Changing a nanobody against a Maritalea gamma carbonic anhydrase family protein

The target is a gamma carbonic anhydrase family protein from Maritalea: MQYSFEGDVPQIASDAFVADSADLIGRIVAKSKSNIWYGSVLRGDIEPIIVGENANIQDLTVIHTDAGFPVEIGEYCTIGHRAILHGCKLEEGVLVGMGATIMNGCVIGKGSIVGAGAVVTEGQIIPPFSMVLGMPGKVKKELDPSSFDDRIAHAMGYVDRGQHYLTAVKPL

The starting nanobody, numbered sequentially along its chain, is: QVQLVETGGGLVQPGGSLRLSCTASGFTISPFLPTWYRQAPGKQRELVAVINANGSFTNYTDSVRGRFTISRDNTKNMVYLQMNSLKPEDTAVYYCNVLFLSSWGQGTQVTVSS

Here is the predicted structure of the unmutated complex.
Amino acid sequence: MQYSFEGDVPQIASDAFVADSADLIGRIVAKSKSNIWYGSVLRGDIEPIIVGENANIQDLTVIHTDAGFPVEIGEYCTIGHRAILHGCKLEEGVLVGMGATIMNGCVIGKGSIVGAGAVVTEGQIIPPFSMVLGMPGKVKKELDPSSFDDRIAHAMGYVDRGQHYLTAVKPL
Amino acid sequence: QVQLVETGGGLVQPGGSLRLSCTASGFTISPFLPTWYRQAPGKQRELVAVINANGSFTNYTDSVRGRFTISRDNTKNMVYLQMNSLKPEDTAVYYCNVLFLSSWGQGTQVTVSS
């Protein structure tokens, strides 16, 4: 369901896929070919949430904000199932593993991977092309910049599936 | 015309200072996370400094911490980068950006050379 809050209405690109069970509240921007999957909650009632072009927000992901801490998700980002994003910035082509948590003031650099279940604690700046693992999340290795093509390909797989879902899924 | 325009670059000696400005036009910058980036020749664009929407939180990459200060003036729709104790390794084109813009500006060249 999509909800207005205090006159703010989600702004969803006409070619974005938003699952019927995803809840989008208030100041949400979902850009071209972004895709937001089932049971996700994007609550833009304090600061805005921006979902970049070709980004995917997978099932049951929770996105919220604090005062001064909007959420900005770059192009081609993949946000794995049941992730938590709170007041953070994800540069282009970031992959957030399923069940990961990213807290206020974090910036995840271009092409980096946050491992499944990792917890990136408040205020961390993660360099580009870094693998982050654990709780608390730490950079464990550097990724080859050519791996960015893999991030793009993965995100485009979700874009294609979202485009298919626009017409292939009907309520019963 | 929705854009961010960077100014204030130039040639400076090591140990010198510069103040970069980032001017938003066609939109209001206040709800966003403006970030300064730099790109040296042959290198990837890297984050330099970030400031949150109300200015209560700033952070920096380690190589500039203690030397550079990011600030914003929401009434003037502007973001600044004060660069002190400049080093040759700070030589780069500096960009200001927010994610909702689909393109980068021209940037402003900073050259630190004796």

All the structures and binding effects we discuss are predicted by computation, and none has been measured.

1. We begin with p.Leu99Trp in CDR3, a poorer predicted binder than the starting nanobody, our first template. Neither molecule can be placed reliably on the target, so no contacts explain the difference. We keep Leu99.

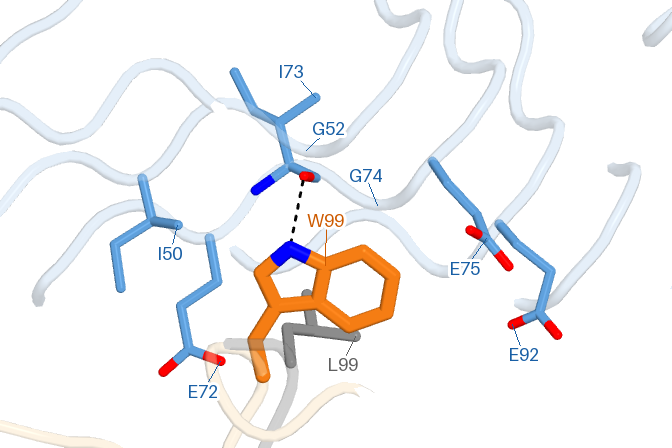
Here p.Leu99Trp is shown near target Ile50, Glu72 and Ile73, with the old side chain gray, the new one orange and target residues blue. Here and below, any dashes link polar atoms that lie close in one sampled model; the description keeps to bonds found in a majority of the models.

2. In CDR1, p.Phe32Asp is expected to reduce affinity. A hydrophobic ring becomes a small acid, but the binding position is uncertain for both, so we cannot trace the effect. The template stands.

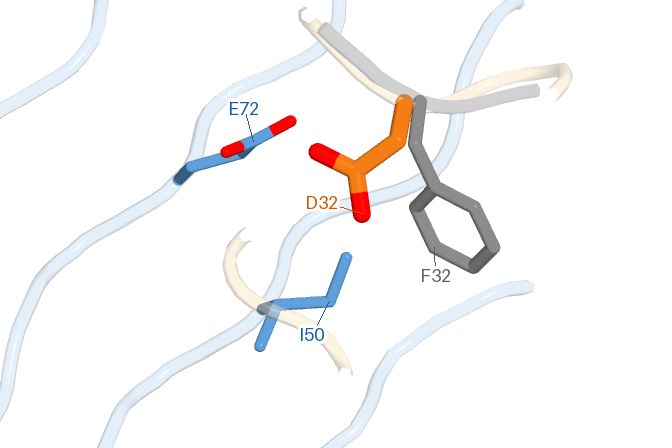
The change p.Phe32Asp is drawn with target Ile50 and Glu72.

3. The triple mutant p.Phe32Leu/p.Ala53Thr/p.Phe100Tyr is a better predicted binder, and now a defined complex emerges. Leu32 just grazes target Ile50 and Glu72. Thr53, in CDR2, rests against target Gly68 and Pro70, with a hydrogen bond between its backbone and that of Gly68. Tyr100, in CDR3, lies against target Lys31 and Ile50 and makes a backbone hydrogen bond to Lys31. We cannot divide the credit, and all three changes enter the template.

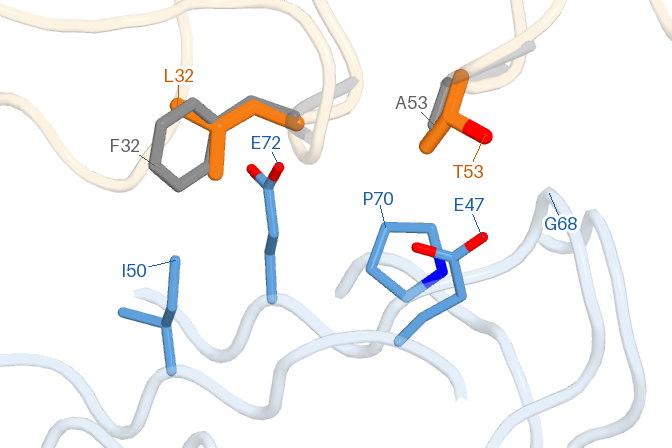
The changes p.Ala53Thr and p.Phe32Leu appear with target Ile50, Gly68, Pro70 and Glu72.

4. With p.Leu99Lys we get a much poorer predicted binder. In the template, Leu99 touches target Glu72, Lys89 and Glu91, and its backbone hydrogen-bonds to Glu72. Nearby acids might seem to invite a lysine, yet the mutant has no dependable placement. Perhaps the charge is hard to accommodate this close to target Lys89. Leucine stays.

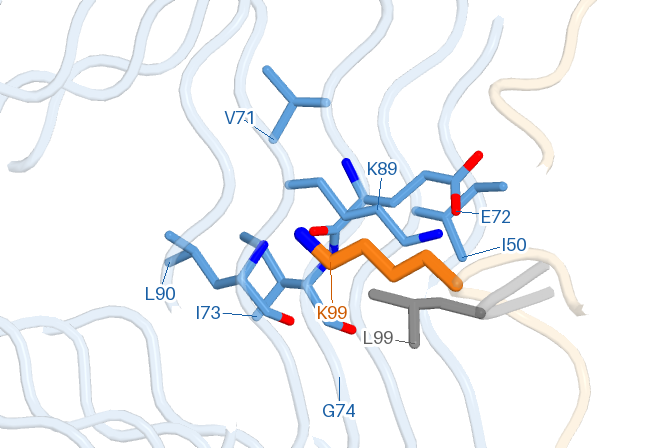
The p.Leu99Lys mutant is laid onto the template's pose, near target Ile50, Glu72 and Lys89.

5. Turning to CDR2, p.Asn54Lys is expected to reduce affinity. Asn54 has no stable contact to lose, so the contacts do not tell us why the complex becomes uncertain. We leave this change behind.

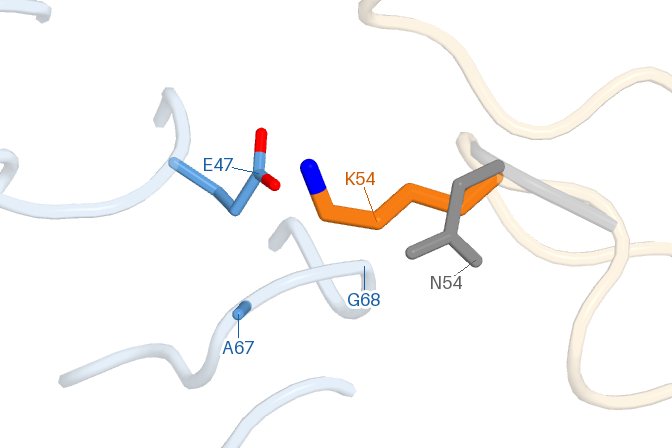
This view shows p.Asn54Lys with target Glu47, Ala67 and Gly68.

6. The CDR1 change p.Thr35Glu is expected to reduce affinity sharply. Thr35 hydrogen-bonds to target Lys89, and glutamate could in principle form a salt bridge there. Instead, the predicted arrangement becomes unreliable. An acid may sit badly near the target's Glu91 and hydrophobic Val107. The template is unchanged.

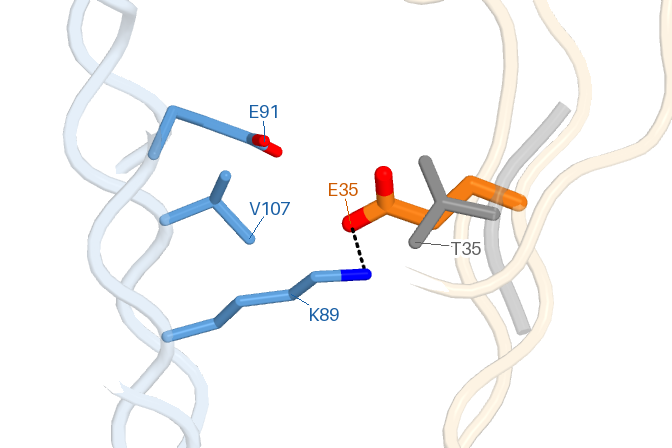
Target Lys89, Glu91 and Val107 accompany p.Thr35Glu.

7. At the same position, p.Thr35Phe is expected to enhance affinity. The hydrogen bond gives way to a ring lying against target Lys89 and Val107. Lysine has a long hydrocarbon stem, so this patch plausibly rewards nonpolar cover more than a polar partner. Other contacts shift too. The binder's Val50 moves from target Val107 to Ile125, and its Leu33 loses a backbone hydrogen bond to Lys89. Leu99 leaves Lys89, meets target Ile50 and gains a backbone hydrogen bond to target Lys31. Phe35 joins the template.

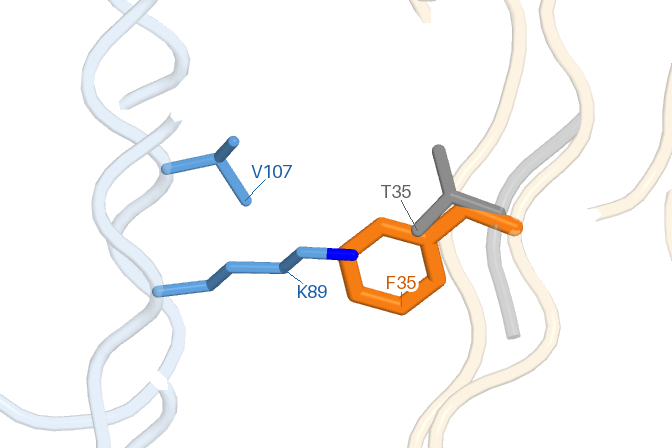
We see p.Thr35Phe beside target Lys89 and Val107.

8. Next comes p.Pro31Trp in CDR1, a far poorer predicted binder. The binder's Pro31 only brushes target Pro48 and Pro70, yet with tryptophan the nanobody no longer settles into a clear position. The ring may be too large, or the loop may need proline's rigidity. We retain proline.

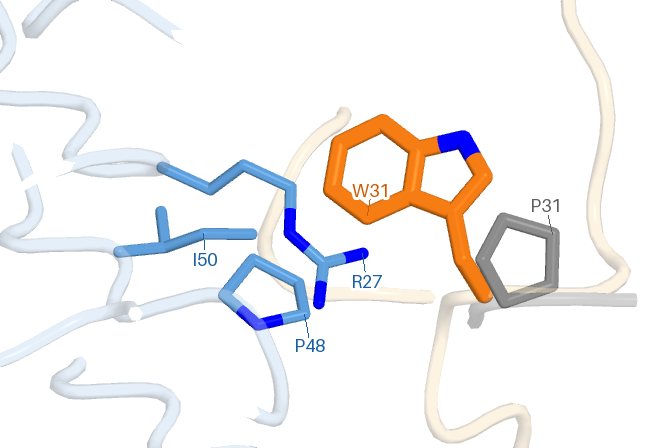
The change p.Pro31Trp is shown with target Arg27, Pro48 and Ile50.

9. Adding a hydroxyl in CDR2 with p.Phe57Tyr gives a poorer predicted binder. Phe57 lies against target Phe69, Gly105 and Gly123. Tyrosine keeps only Phe69, and the binder's Asn52 loses its own contact with that residue. Glycines let a ring approach the backbone closely, and the hydroxyl probably spoils that fit. Phe57 remains.

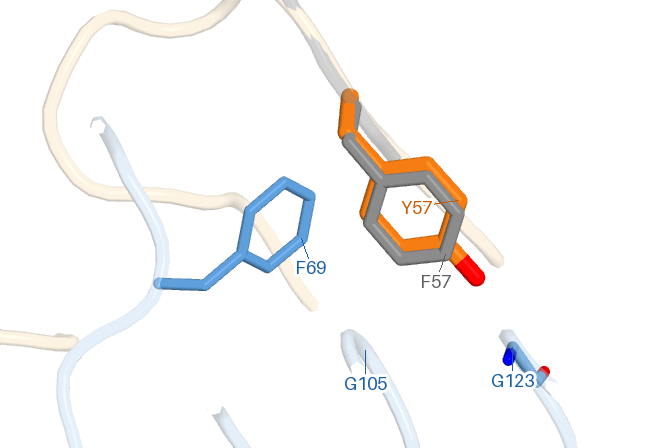
Here p.Phe57Tyr appears with target Phe69, Gly105 and Gly123.

10. Together, p.Phe35Tyr/p.Asn52Thr/p.Asn59Phe are expected to reduce affinity greatly. In the template, Phe35 covers target Lys89 and Val107, and Asn52 touches target Phe69. Asn59, also in CDR2, meets target Ile125 and hydrogen-bonds to the backbone of Gly123, which a phenylalanine side chain cannot do. The mutant's placement is uncertain, and we cannot single out a cause. None of these changes is kept.

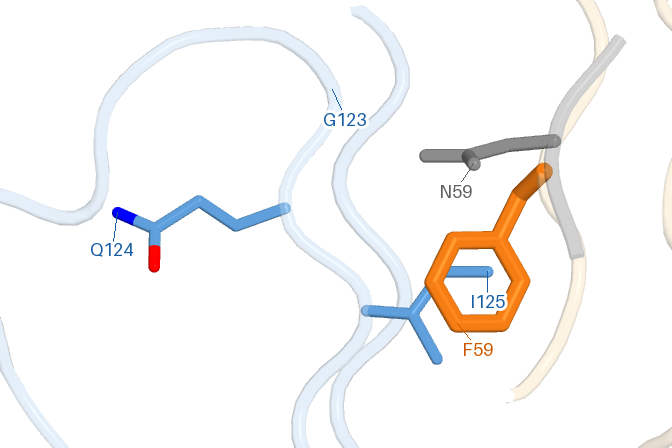
The change p.Asn59Phe is laid onto the template's pose beside target Gly123, Gln124 and Ile125.

11. A much poorer predicted binder results from p.Phe57Lys. The flat ring against target Phe69, Gly105 and Gly123 becomes a flexible, charged chain, and no convincing complex remains. Taken with the tyrosine mutant, this suggests a site suited to a wholly nonpolar ring, which we keep.

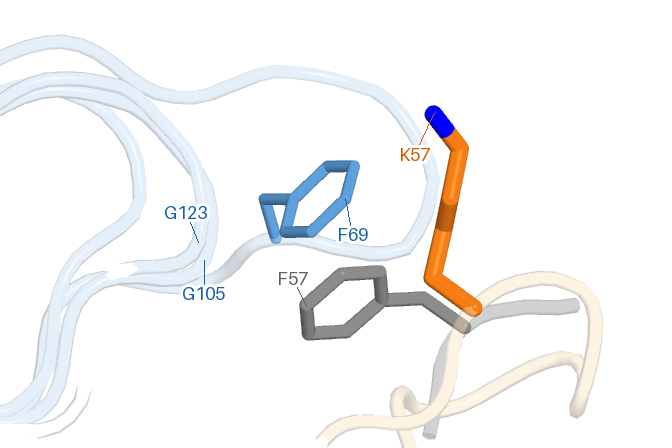
Target Phe69, Gly105 and Gly123 are drawn around p.Phe57Lys.

12. On its own, p.Asn52Arg is expected to reduce affinity substantially. Asn52 fits against target Phe69, whereas the arginine mutant cannot be positioned with confidence. A long, charged side chain may crowd this target loop. The template keeps asparagine.

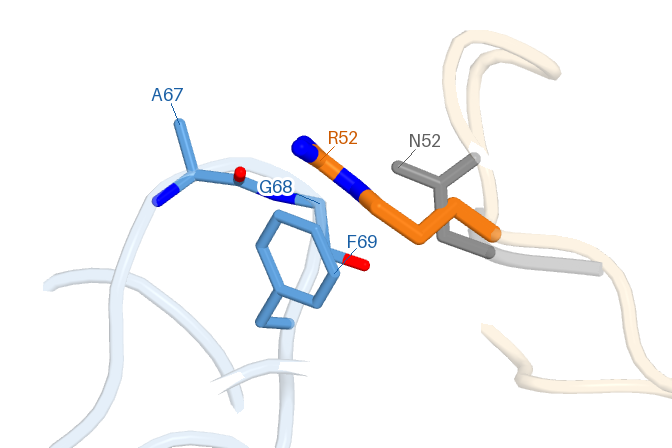
The p.Asn52Arg mutant is laid onto the template's pose near target Ala67, Gly68 and Phe69.

13. Back in CDR1, p.Pro31Lys makes a far poorer predicted binder. Proline's light touch on target Pro48 and Pro70 again gives way to an ill-defined complex. Since tryptophan and lysine differ so much in chemistry, proline's compactness or its hold on the loop is probably what matters. It stays.

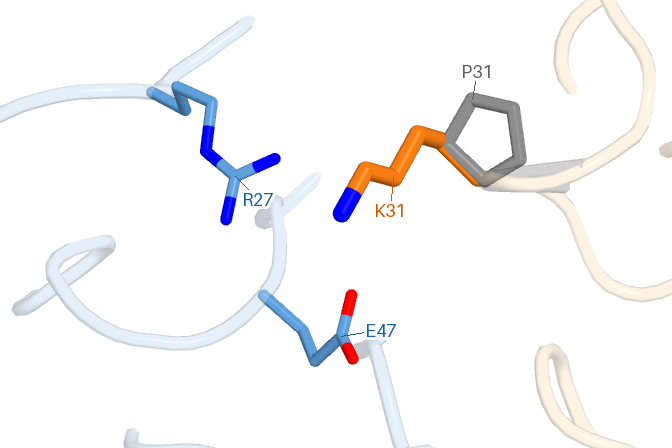
This close-up shows p.Pro31Lys with target Arg27 and Glu47.

14. Applied to the current template, p.Leu99Lys is again expected to reduce affinity steeply. Leu99 now sits against target Ile50, Glu72 and Ile73, with its backbone hydrogen-bonded to target Lys31. Lysine leaves the placement unresolved, perhaps because it brings a charge into a partly hydrophobic site. We do not adopt it.

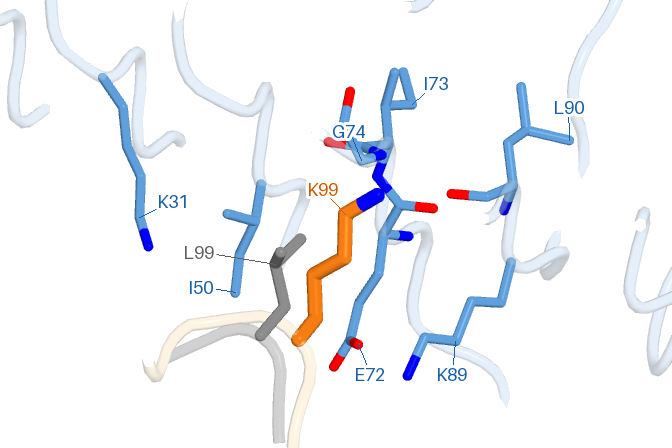
Laid onto the template's pose, p.Leu99Lys appears with target Lys31, Ile50, Glu72 and Ile73.

15. The CDR2 mutant p.Val50Thr is a much poorer predicted binder. The binder's Val50 touches target Ile125. Threonine has nearly the same shape but swaps a methyl for a hydroxyl, and the complex becomes doubtful. That points to polarity as the problem, so valine is retained.

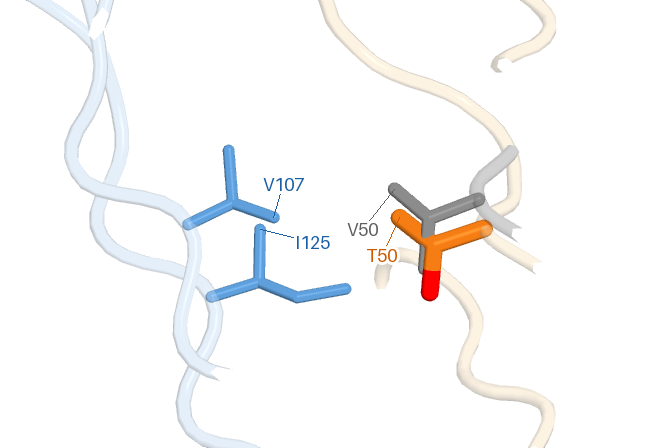
The change p.Val50Thr is drawn with target Val107 and Ile125.

16. For p.Leu99Val, we expect greatly enhanced affinity. Valine keeps leucine's contacts with target Ile50, Glu72 and Ile73 and adds Gly74, while its backbone hydrogen bond switches from target Lys31 to Glu72. Elsewhere, the binder's Leu32 settles against target Ile50, and its Leu33 and Asn97 gain backbone hydrogen bonds to target Lys89. The shorter, branched side chain probably lets the nanobody sit closer to the strand carrying Glu72. We keep Val99.

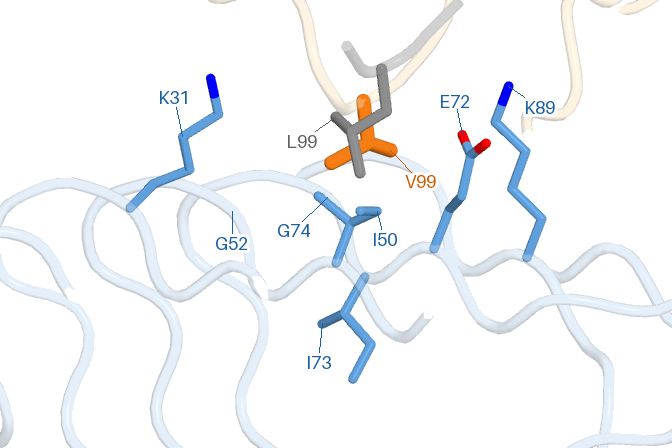
We see p.Leu99Val with target Ile50, Glu72, Ile73, Gly74 and Lys89.

The best design overall is therefore p.Phe32Leu/p.Thr35Phe/p.Ala53Thr/p.Leu99Val/p.Phe100Tyr, a far better predicted binder than the starting nanobody, with a confidently modelled interface. Its sequence is: QVQLVETGGGLVQPGGSLRLSCTASGFTISPLLPFWYRQAPGKQRELVAVINTNGSFTNYTDSVRGRFTISRDNTKNMVYLQMNSLKPEDTAVYYCNVVYLSSWGQGTQVTVSS

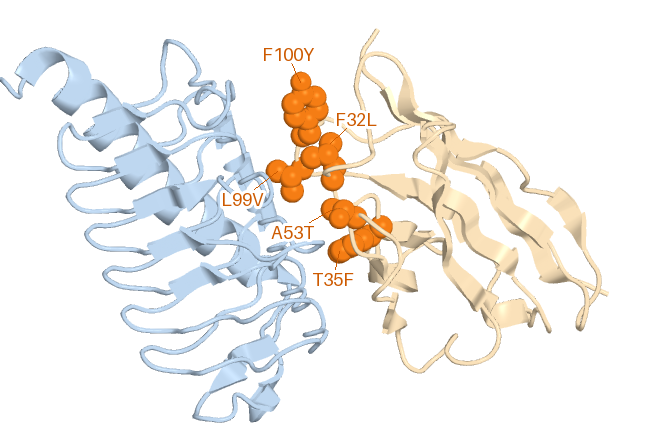
The whole final complex shows the target in pale blue and the binder in pale orange, with side chains that differ from the start as orange spheres.

So what does this target want? The predictions favor nonpolar side chains of closely matched size: valine at binder position 99 against target Ile50 and Glu72 to Gly74, phenylalanine at 35 over Lys89 and Val107, and phenylalanine at 57 against Phe69 and Gly105. They also favor keeping the binder's Pro31, Val50 and compact Asn52. Leu32, Thr53 and Tyr100 are favored as a group.

Hydrogen bonds complete the modelled interface, many through the binder's backbone: Leu33 to target Glu72 and Lys89, Thr53 to Gly68, Asn97 to Lys89, Val99 to Glu72 and Tyr100 to Lys31. Among binder side chains, framework Tyr37 bonds to target Lys89 and Glu91, Asn59 to the Gly123 backbone, and Ser102 to Glu53.

The predictions disfavor tryptophan at binder positions 31 and 99, and an added hydroxyl at 50 or 57. Although the target surface carries many charges, every charged replacement tried, at binder positions 31, 32, 35, 52, 54, 57 and 99, is expected to reduce affinity.